Target, a putative addiction module antidote protein from Deinococcus: MRTYRKFQDALIDELRADPEQAFAYLQVALEEFDQDGDLQHLMLAVRNVAEARGGVPELARQVGIGKTSLYKALSEDGNPTLSTISAVLHGLGYRLALAPAQPRAAS

Starting antibody Fv, numbered sequentially along each chain: VH: QVQLVQSGAEVKKPGSSVKVSCKASGYTFTVRLIHWVRQAPGQGLEWIGVIATSSGVTAYNQKFKGRATITADKSTSTAYMELSSLRSEDTAVYYCARSSRNLYFGNYAFDVWGQGTLVTVSS VL: QIQLTQSPSSLSASVGDRVTITCSASSSNKYLYWYQQKPGKAPKAWIYKASNLQSGVPSRFSGSGSGTDYTLTISSLQPEDFATYYCQQHYNPYLTFGGGTKVEIK

Folding the sequences together gives this model.
Amino acid sequence: MRTYRKFQDALIDELRADPEQAFAYLQVALEEFDQDGDLQHLMLAVRNVAEARGGVPELARQVGIGKTSLYKALSEDGNPTLSTISAVLHGLGYRLALAPAQPRAAS
Amino acid sequence: QVQLVQSGAEVKKPGSSVKVSCKASGYTFTVRLIHWVRQAPGQGLEWIGVIATSSGVTAYNQKFKGRATITADKSTSTAYMELSSLRSEDTAVYYCARSSRNLYFGNYAFDVWGQGTLVTVSS
Amino acid sequence: QIQLTQSPSSLSASVGDRVTITCSASSSNKYLYWYQQKPGKAPKAWIYKASNLQSGVPSRFSGSGSGTDYTLTISSLQPEDFATYYCQQHYNPYLTFGGGTKVEIK
Repeated sequence: MRTYRKFQDALIDELRADPEQAFAYLQVALEEFDQDGDLQHLMLAVRNVAEARGGVPELARQVGIGKTSLYKALSEDGNPTLSTISAVLHGLGYRLALAPAQPRAAS
Repeated sequence: QVQLVQSGAEVKKPGSSVKVSCKASGYTFTVRLIHWVRQAPGQGLEWIGVIATSSGVTAYNQKFKGRATITADKSTSTAYMELSSLRSEDTAVYYCARSSRNLYFGNYAFDVWGQGTLVTVSS
Repeated sequence: QIQLTQSPSSLSASVGDRVTITCSASSSNKYLYWYQQKPGKAPKAWIYKASNLQSGVPSRFSGSGSGTDYTLTISSLQPEDFATYYCQQHYNPYLTFGGGTKVEIK
């Protein structure tokens, strides 16, 4: 079936199979956010990792956020608070940290 | 210098196939998508399909009805587009282009393009 | 499935003119992209996410719109701006280009 395997499903399968790739995927998304300020794009990347790790409904239960509210927060229309972003990242096994300003991109 | 360098122009007969190559350099090949886009003489841009170079997953414009096959060779950092059962309407410049981000869907541009490959289909 | 309709298909304008190009989508989508293409050259990314200029794009260019209706505006046309402009949208994992708008010297 040549045309109906969705790229989202393929990406989620890759992230599920390799947790270190899932972390690196989020790191790239965060670096892109640092460059262009596109929070919604970052939240979509977080959603992909959430789907790879048991799905958004399970994450919502773990962090105490309504399922509908979490889907909205993790959408292209989302504008979550820092508290929500922190709670979501903790539910995925990550935490917020500071790093010095980004050096030039690796070549 | 990020570059996409394509194979040279080709002249083909109707019913045959063409395989265009697109060699990437200056970045890690597997962290971006490669798209193929064509432009018939005097016409607009037409999207053919995409490959996720890390996984090999592809998606295609339905217009090509299984005639297009996009592949990638990670060892040579090269993507390929093969178009079969060529018709005169397939005469076009074929471009490869790189996604500006490594996300498979959503909000990216094509930030780097190959120089284009003219494929001429004539009897 | 998204169809993009650009208008006009071509226009003639003089240096210094204000030029407006439209792109209408058959369904709503948040992200629209613009490309500039000169004859014999590959397209260049020009405006991303409807309103953000790519690096190196002059500030006389602007993009606006949301939902189904988008515009690219050149506030004061310069000689290097004579080109064909394409809009593009995603319909994951697919995408579509508009038909193009050719901006010509009057």

All structures and effects described here were computed, and none was measured.

## Mutant 1: light Y94D

After light Y94D, the binder was predicted to hold the target about as tightly as the parent sequence, which was kept. Light Tyr94 in CDR-L3 had only grazed target Thr3, and aspartate found no lasting partner. Neighbouring light Pro93 also lost its contact with target Phe7, at no evident cost.

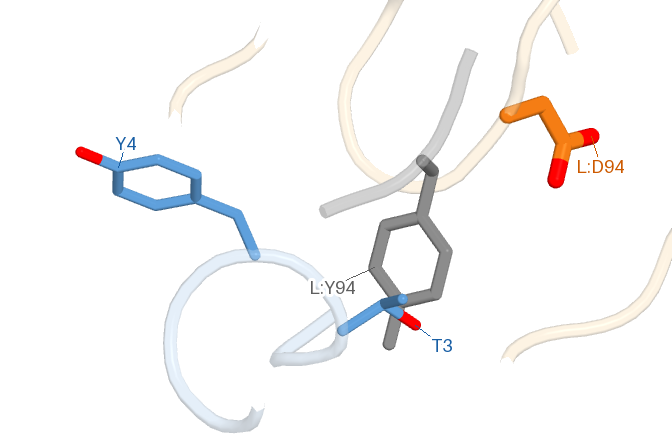
Light Y94D beside target Thr3 and Tyr4, with the old side chain in gray, the new one in orange and target residues in blue. Only one of the repeated predictions is pictured each time, with dashes for its possible hydrogen bonds; a bond that most other predictions lack is treated as absent in the text.

## Mutant 2: heavy Y104W

In the model, heavy Y104W appeared to leave the binder worse at binding, and it was dropped. Heavy Tyr104 in CDR-H3 had rested against target Phe7 and Leu11, whereas tryptophan could not be placed reliably. Its larger ring system may not have fitted this hydrophobic patch.

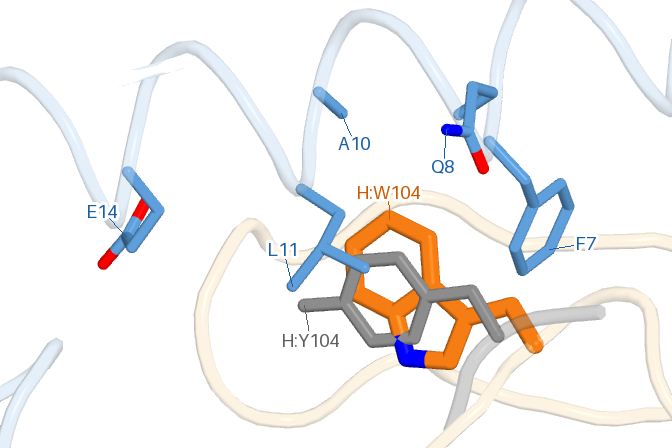
Heavy Y104W with target Phe7, Gln8, Ala10, Leu11 and Glu14.

## Mutant 3: heavy N102M

The predicted binding outcome for heavy N102M was a gain, and the replacement entered the parent sequence. Heavy Asn102 in CDR-H3 had only brushed target Val28 and Glu32, while methionine settled against target Tyr25, Val28 and Ala29. A flexible, nonpolar side chain probably suited this hydrophobic helix face better than a short, polar amide.

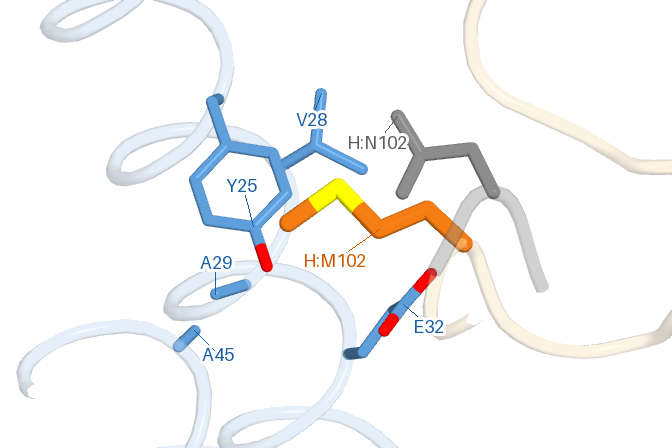
Heavy N102M with target Tyr25, Val28, Ala29, Glu32 and Ala45.

## Mutant 4: heavy A52V

With heavy A52V, modelled target engagement fell far below that of the parent sequence, so alanine stayed. Heavy Ala52 in CDR-H2 had sat against target Phe7, and the valine mutant gave no dependable structure. There may have been room for only a methyl group beside the aromatic ring.

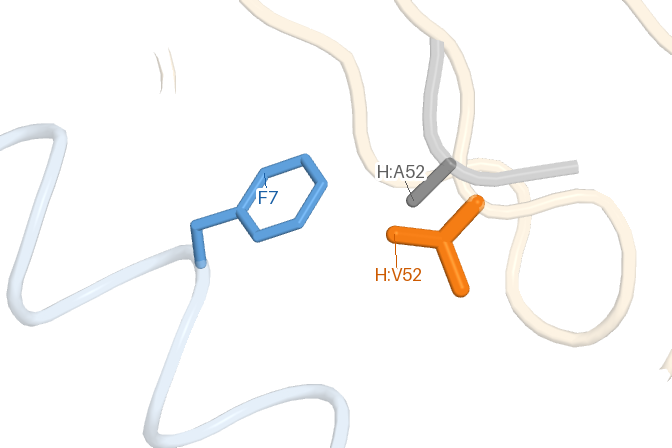
Heavy A52V with target Phe7.

## Mutant 5: heavy T30H

Predicted affinity was essentially unaltered by heavy T30H, which was not carried forward. Threonine and histidine at this CDR-H1 position both made only glancing contact with target Gln21, suggesting a site at the rim of the interface where neither contributed much.

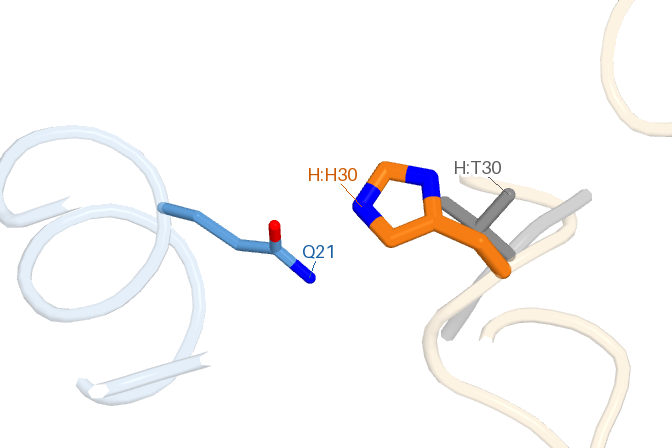
Heavy T30H with target Gln21.

## Mutant 6: heavy T58L

Heavy T58L gave a looser predicted binder than the parent sequence and was set aside. Heavy Thr58 in CDR-H2 had only skimmed target Thr3, Lys6 and Phe7, and the placement of leucine was uncertain. Such faint contacts did not explain the loss.

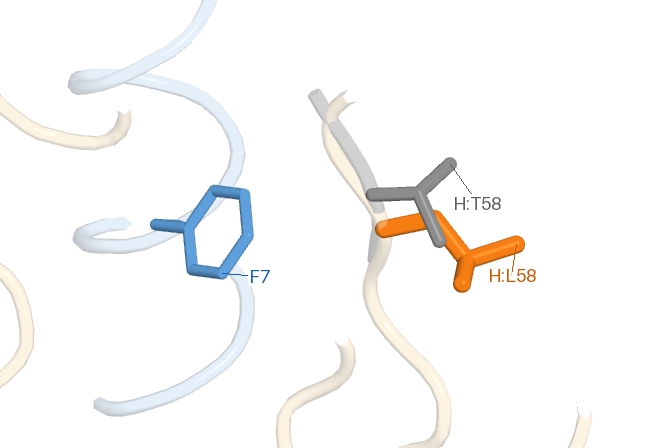
Heavy T58L with target Phe7.

## Mutant 7: heavy V57A

After heavy V57A, the binder was expected to hold the target more loosely than the parent sequence, and valine was retained. Heavy Val57 in CDR-H2 had lain against target Lys6 and Phe7, but the alanine mutant could not be modelled with confidence. Trimming the side chain probably removed useful nonpolar cover from this helix.

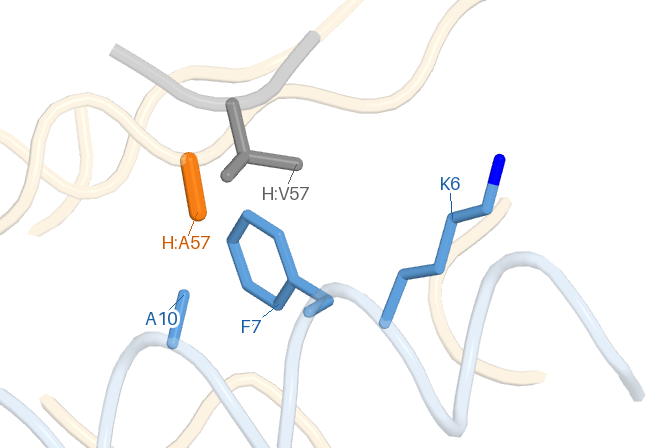
Heavy V57A with target Lys6, Phe7 and Ala10.

## Mutant 8: heavy R32N

Heavy R32N appeared to worsen binding in the model and was discarded. Heavy Arg32 in CDR-H1 had formed a salt bridge with target Glu32, while the shorter, neutral asparagine made no stable contact. Elsewhere, heavy Arg101 lost its bridge to target Asp38, and light Lys49 gained one to target Asp36. That gain apparently did not offset the removal of positive charge beside an acidic patch.

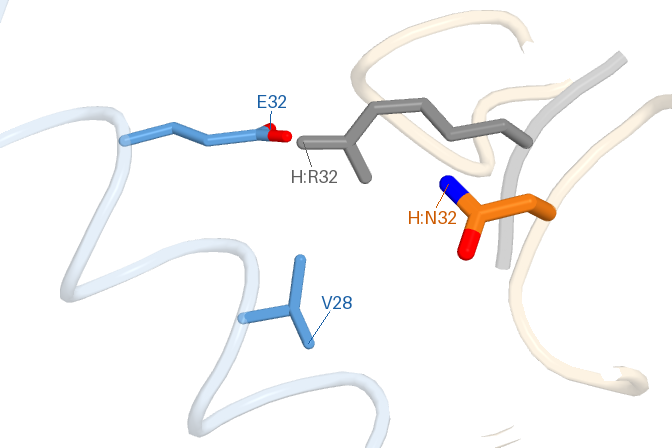
Heavy R32N with target Val28 and Glu32.

## Mutant 9: light Y31H

For predicted binding, light Y31H was a wash, and the parent sequence stood. Neither tyrosine nor histidine at this CDR-L1 position touched the target consistently. Heavy Leu103 picked up a contact with target Tyr25, without noticeable benefit.

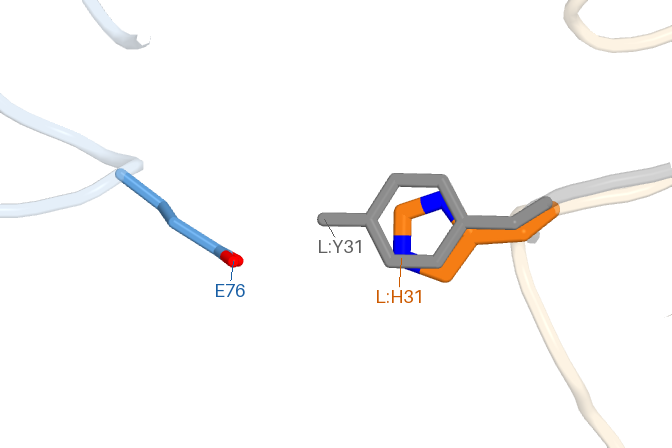
Light Y31H with target Glu76.

## Mutant 10: heavy S54I

Heavy S54I greatly improved computed target engagement and joined heavy N102M in the parent sequence. Heavy Ser54 in CDR-H2 had made a hydrogen bond to target Glu14. Isoleucine exchanged this for packing against target Leu11, Glu14 and Gln21. Burying the leucine and the carbon stretches of the polar side chains was probably worth more than a hydrogen bond that water could also supply.

Elsewhere, heavy Ser55 came against target Ala10, and heavy Met102 gained a backbone hydrogen bond to target Glu32. Heavy Arg101 gained packing with target Asp38 but lost its salt bridge to target Glu32.

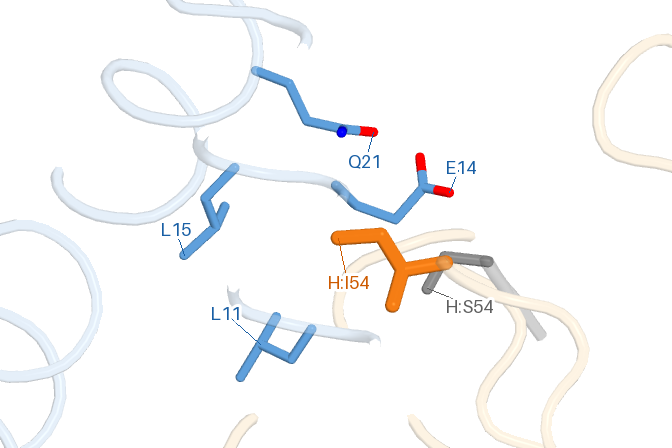
Heavy S54I with target Leu11, Glu14, Leu15 and Gln21.

## Mutant 11: heavy F105Y

Predicted affinity was compromised by heavy F105Y, which was not kept. Heavy Phe105 in CDR-H3 had leaned on target Tyr4, whereas tyrosine met target Leu44. Heavy Tyr104 gained contacts with target Tyr4 and Gln8, including a hydrogen bond to the latter, but packing was lost between heavy Arg101 and target Asp38 and between heavy Met102 and target Glu32. Accommodating the added hydroxyl may have shifted the loop unfavorably.

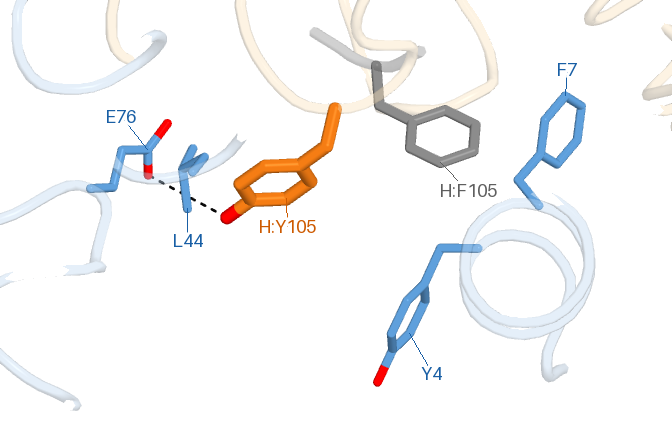
Heavy F105Y with target Tyr4, Phe7, Leu44 and Glu76.

## Mutant 12: heavy R101T

Heavy R101T produced a looser modelled binder than the parent sequence and was rejected. Heavy Arg101 in CDR-H3 had formed salt bridges with target Asp36 and Asp38 and a hydrogen bond with target His41. Threonine kept only the packing against that histidine, and heavy Met102 lost its hold on target Glu32. A new bridge from light Lys30 to target Glu76 apparently could not make up for the reach and charge of arginine.

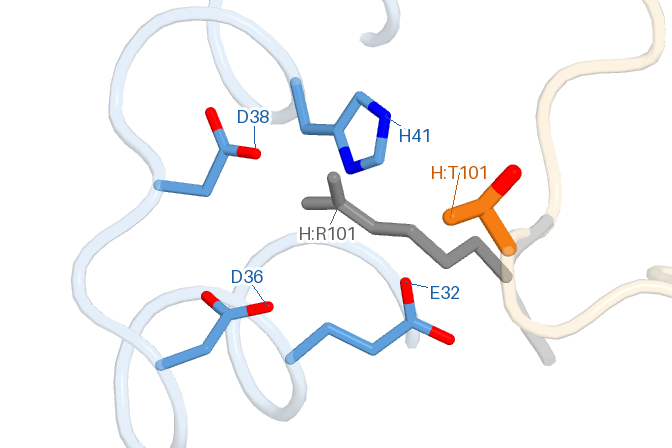
Heavy R101T with target Glu32, Asp36, Asp38 and His41.

## Mutant 13: heavy L103F

After heavy L103F, the predicted hold on the target was about as tight as that of the parent sequence, which remained unchanged. Heavy Leu103 in CDR-H3 had contacted target His41 and Leu44, while phenylalanine lay against target Phe7 and Leu11. One patch of packing seemed to have been traded for another of similar value.

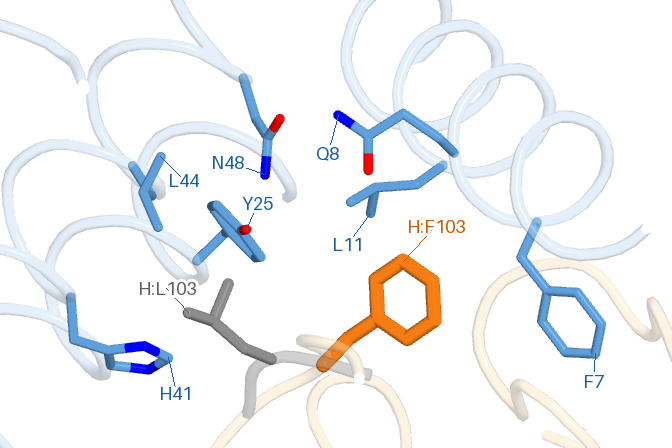
Heavy L103F with target residues including Phe7, Leu11, His41 and Leu44.

## Mutant 14: heavy S55N

In the model, heavy S55N left the binder far worse at binding, and it was dropped. Heavy Ser55 in CDR-H2 had fitted against target Ala10, but asparagine only grazed target Ala10 and Leu11. Heavy Ile54 lost contact with target Leu11, as did heavy Met102 with target Glu32. The larger amide may have disturbed a close fit, outweighing new contacts from heavy Leu33 to target Phe7 and from light Lys30 to target Glu76.

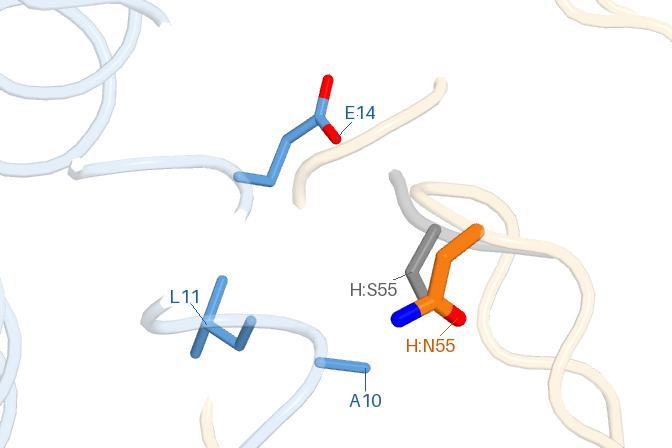
Heavy S55N with target Ala10, Leu11 and Glu14.

## Mutant 15: heavy L103I

Against the parent sequence, heavy L103I was a wash for computed binding, so leucine stayed. Isoleucine kept the contact with target His41 and exchanged target Leu44 for Ala45. Heavy Phe105 took up target Leu44, while heavy Arg101 lost its packing with target Asp38. Together with the phenylalanine mutant, this suggested that heavy position 103 accepted hydrophobic side chains of several shapes.

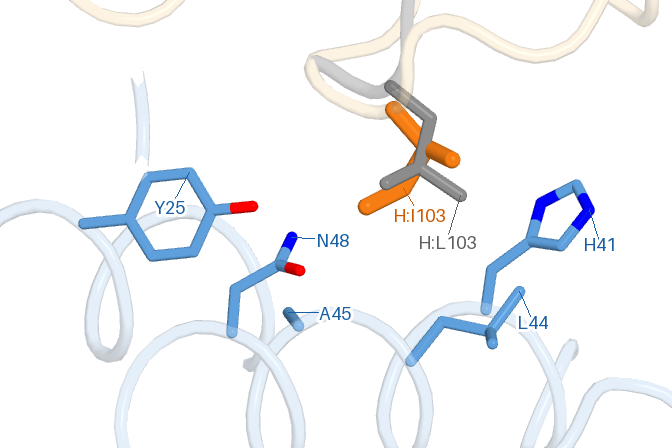
Heavy L103I with target Tyr25, His41, Leu44, Ala45 and Asn48.

## Mutant 16: light P93M

Light P93M improved predicted target engagement and was added to the parent sequence. Light Pro93 in CDR-L3 had touched target Thr3 and Phe7, and methionine kept both while also reaching target Tyr4. Light Asn92 gained packing with target Thr3 and a hydrogen bond to its backbone, and heavy Val50 met target Phe7, although heavy Arg101 lost packing with target Asp38. Both the longer nonpolar side chain and release from the backbone restraint of proline may have helped.

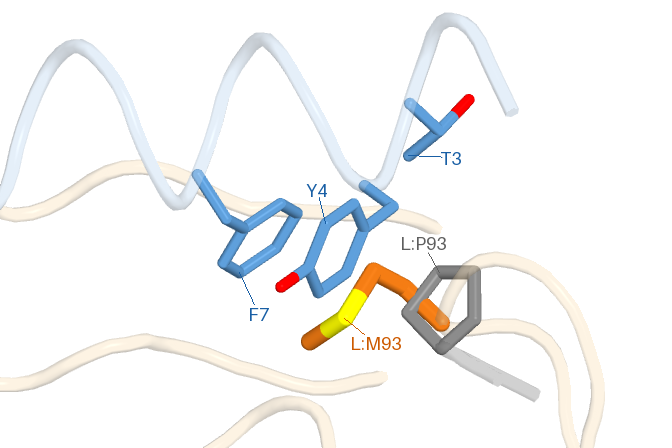
Light P93M with target Thr3, Tyr4 and Phe7.

## Mutant 17: heavy S55V

Modelled affinity was compromised by heavy S55V, and serine was retained. Valine preserved the contact that serine made with target Ala10 and added one with target Glu14, so the contacts alone did not explain the loss. Since asparagine had also fared badly, the site probably preferred a small side chain.

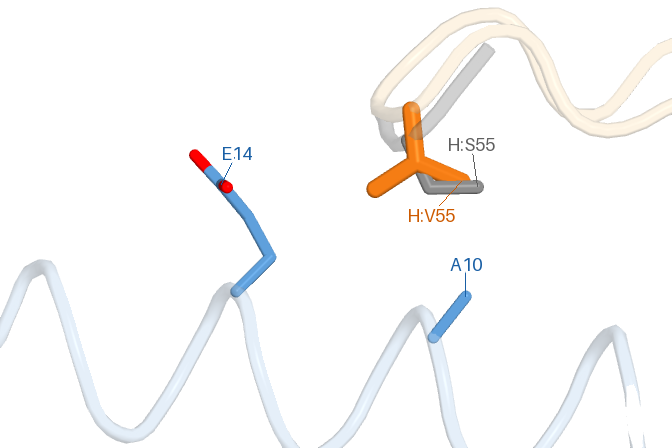
Heavy S55V with target Ala10 and Glu14.

## Mutant 18: light N92W

Light N92W gave a binder predicted to be about as tight as the parent sequence, and it was not adopted. Light Asn92 in CDR-L3 had contacted target Met1 and Thr3 and made hydrogen bonds to the backbone of target Thr3 and Tyr4. Tryptophan lay against target Met1 and Tyr4 without those bonds, and heavy Val50 lost contact with target Phe7. The broad ring may have roughly repaid what was lost.

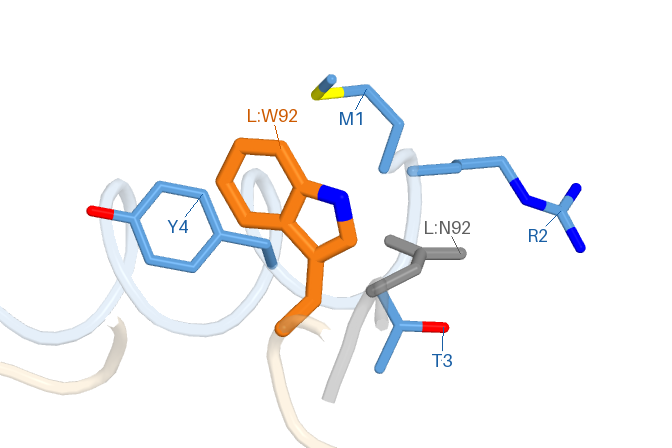
Light N92W with target Met1, Arg2, Thr3 and Tyr4.

## Final design and target preferences

The best design carried heavy S54I, heavy N102M and light P93M, and was predicted to bind far better than the starting Fv, with a confidently modelled interface.

Final sequence: VH: QVQLVQSGAEVKKPGSSVKVSCKASGYTFTVRLIHWVRQAPGQGLEWIGVIATISGVTAYNQKFKGRATITADKSTSTAYMELSSLRSEDTAVYYCARSSRMLYFGNYAFDVWGQGTLVTVSS VL: QIQLTQSPSSLSASVGDRVTITCSASSSNKYLYWYQQKPGKAPKAWIYKASNLQSGVPSRFSGSGSGTDYTLTISSLQPEDFATYYCQQHYNMYLTFGGGTKVEIK

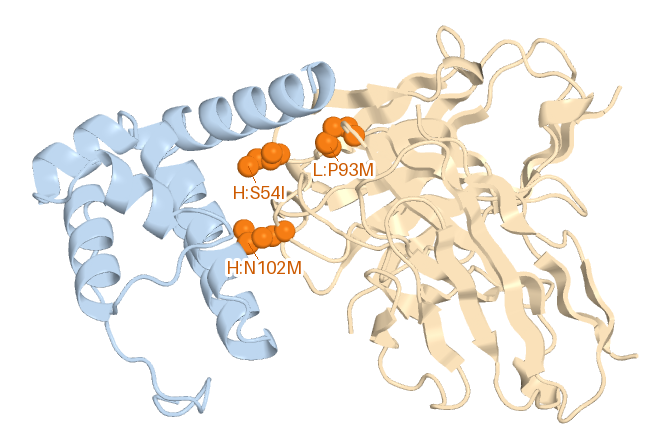
The whole final complex, with the target in pale blue, the binder in pale orange and the side chains from heavy S54I, heavy N102M and light P93M as orange spheres.

The predictions favored close hydrophobic packing on the target's helices. Target Phe7 was central, surrounded by heavy Leu33, Val50, Ala52, Val57, Ala59 and Phe105 and by light Met93, while heavy Tyr104 covered nearby target Leu11. Each gain came from a larger nonpolar side chain that reached more helix surface: heavy Ile54 at target Leu11, heavy Met102 at target Tyr25, Val28 and Ala29, and light Met93 at target Tyr4. The acidic patch of target Glu32, Asp36 and Asp38 favored long, positive side chains, supplied by heavy Arg32 and Arg101.

Extra bulk did not help everywhere. The predictions favored keeping heavy Ala52 and Ser55 small and leaving heavy Thr58 in place. They argued against shortening heavy Val57, enlarging heavy Tyr104, adding a hydroxyl to heavy Phe105 or removing either arginine. Heavy position 103 tolerated other hydrophobic residues, and the replacements tried at heavy position 30 and light positions 31, 92 and 94 made little predicted difference.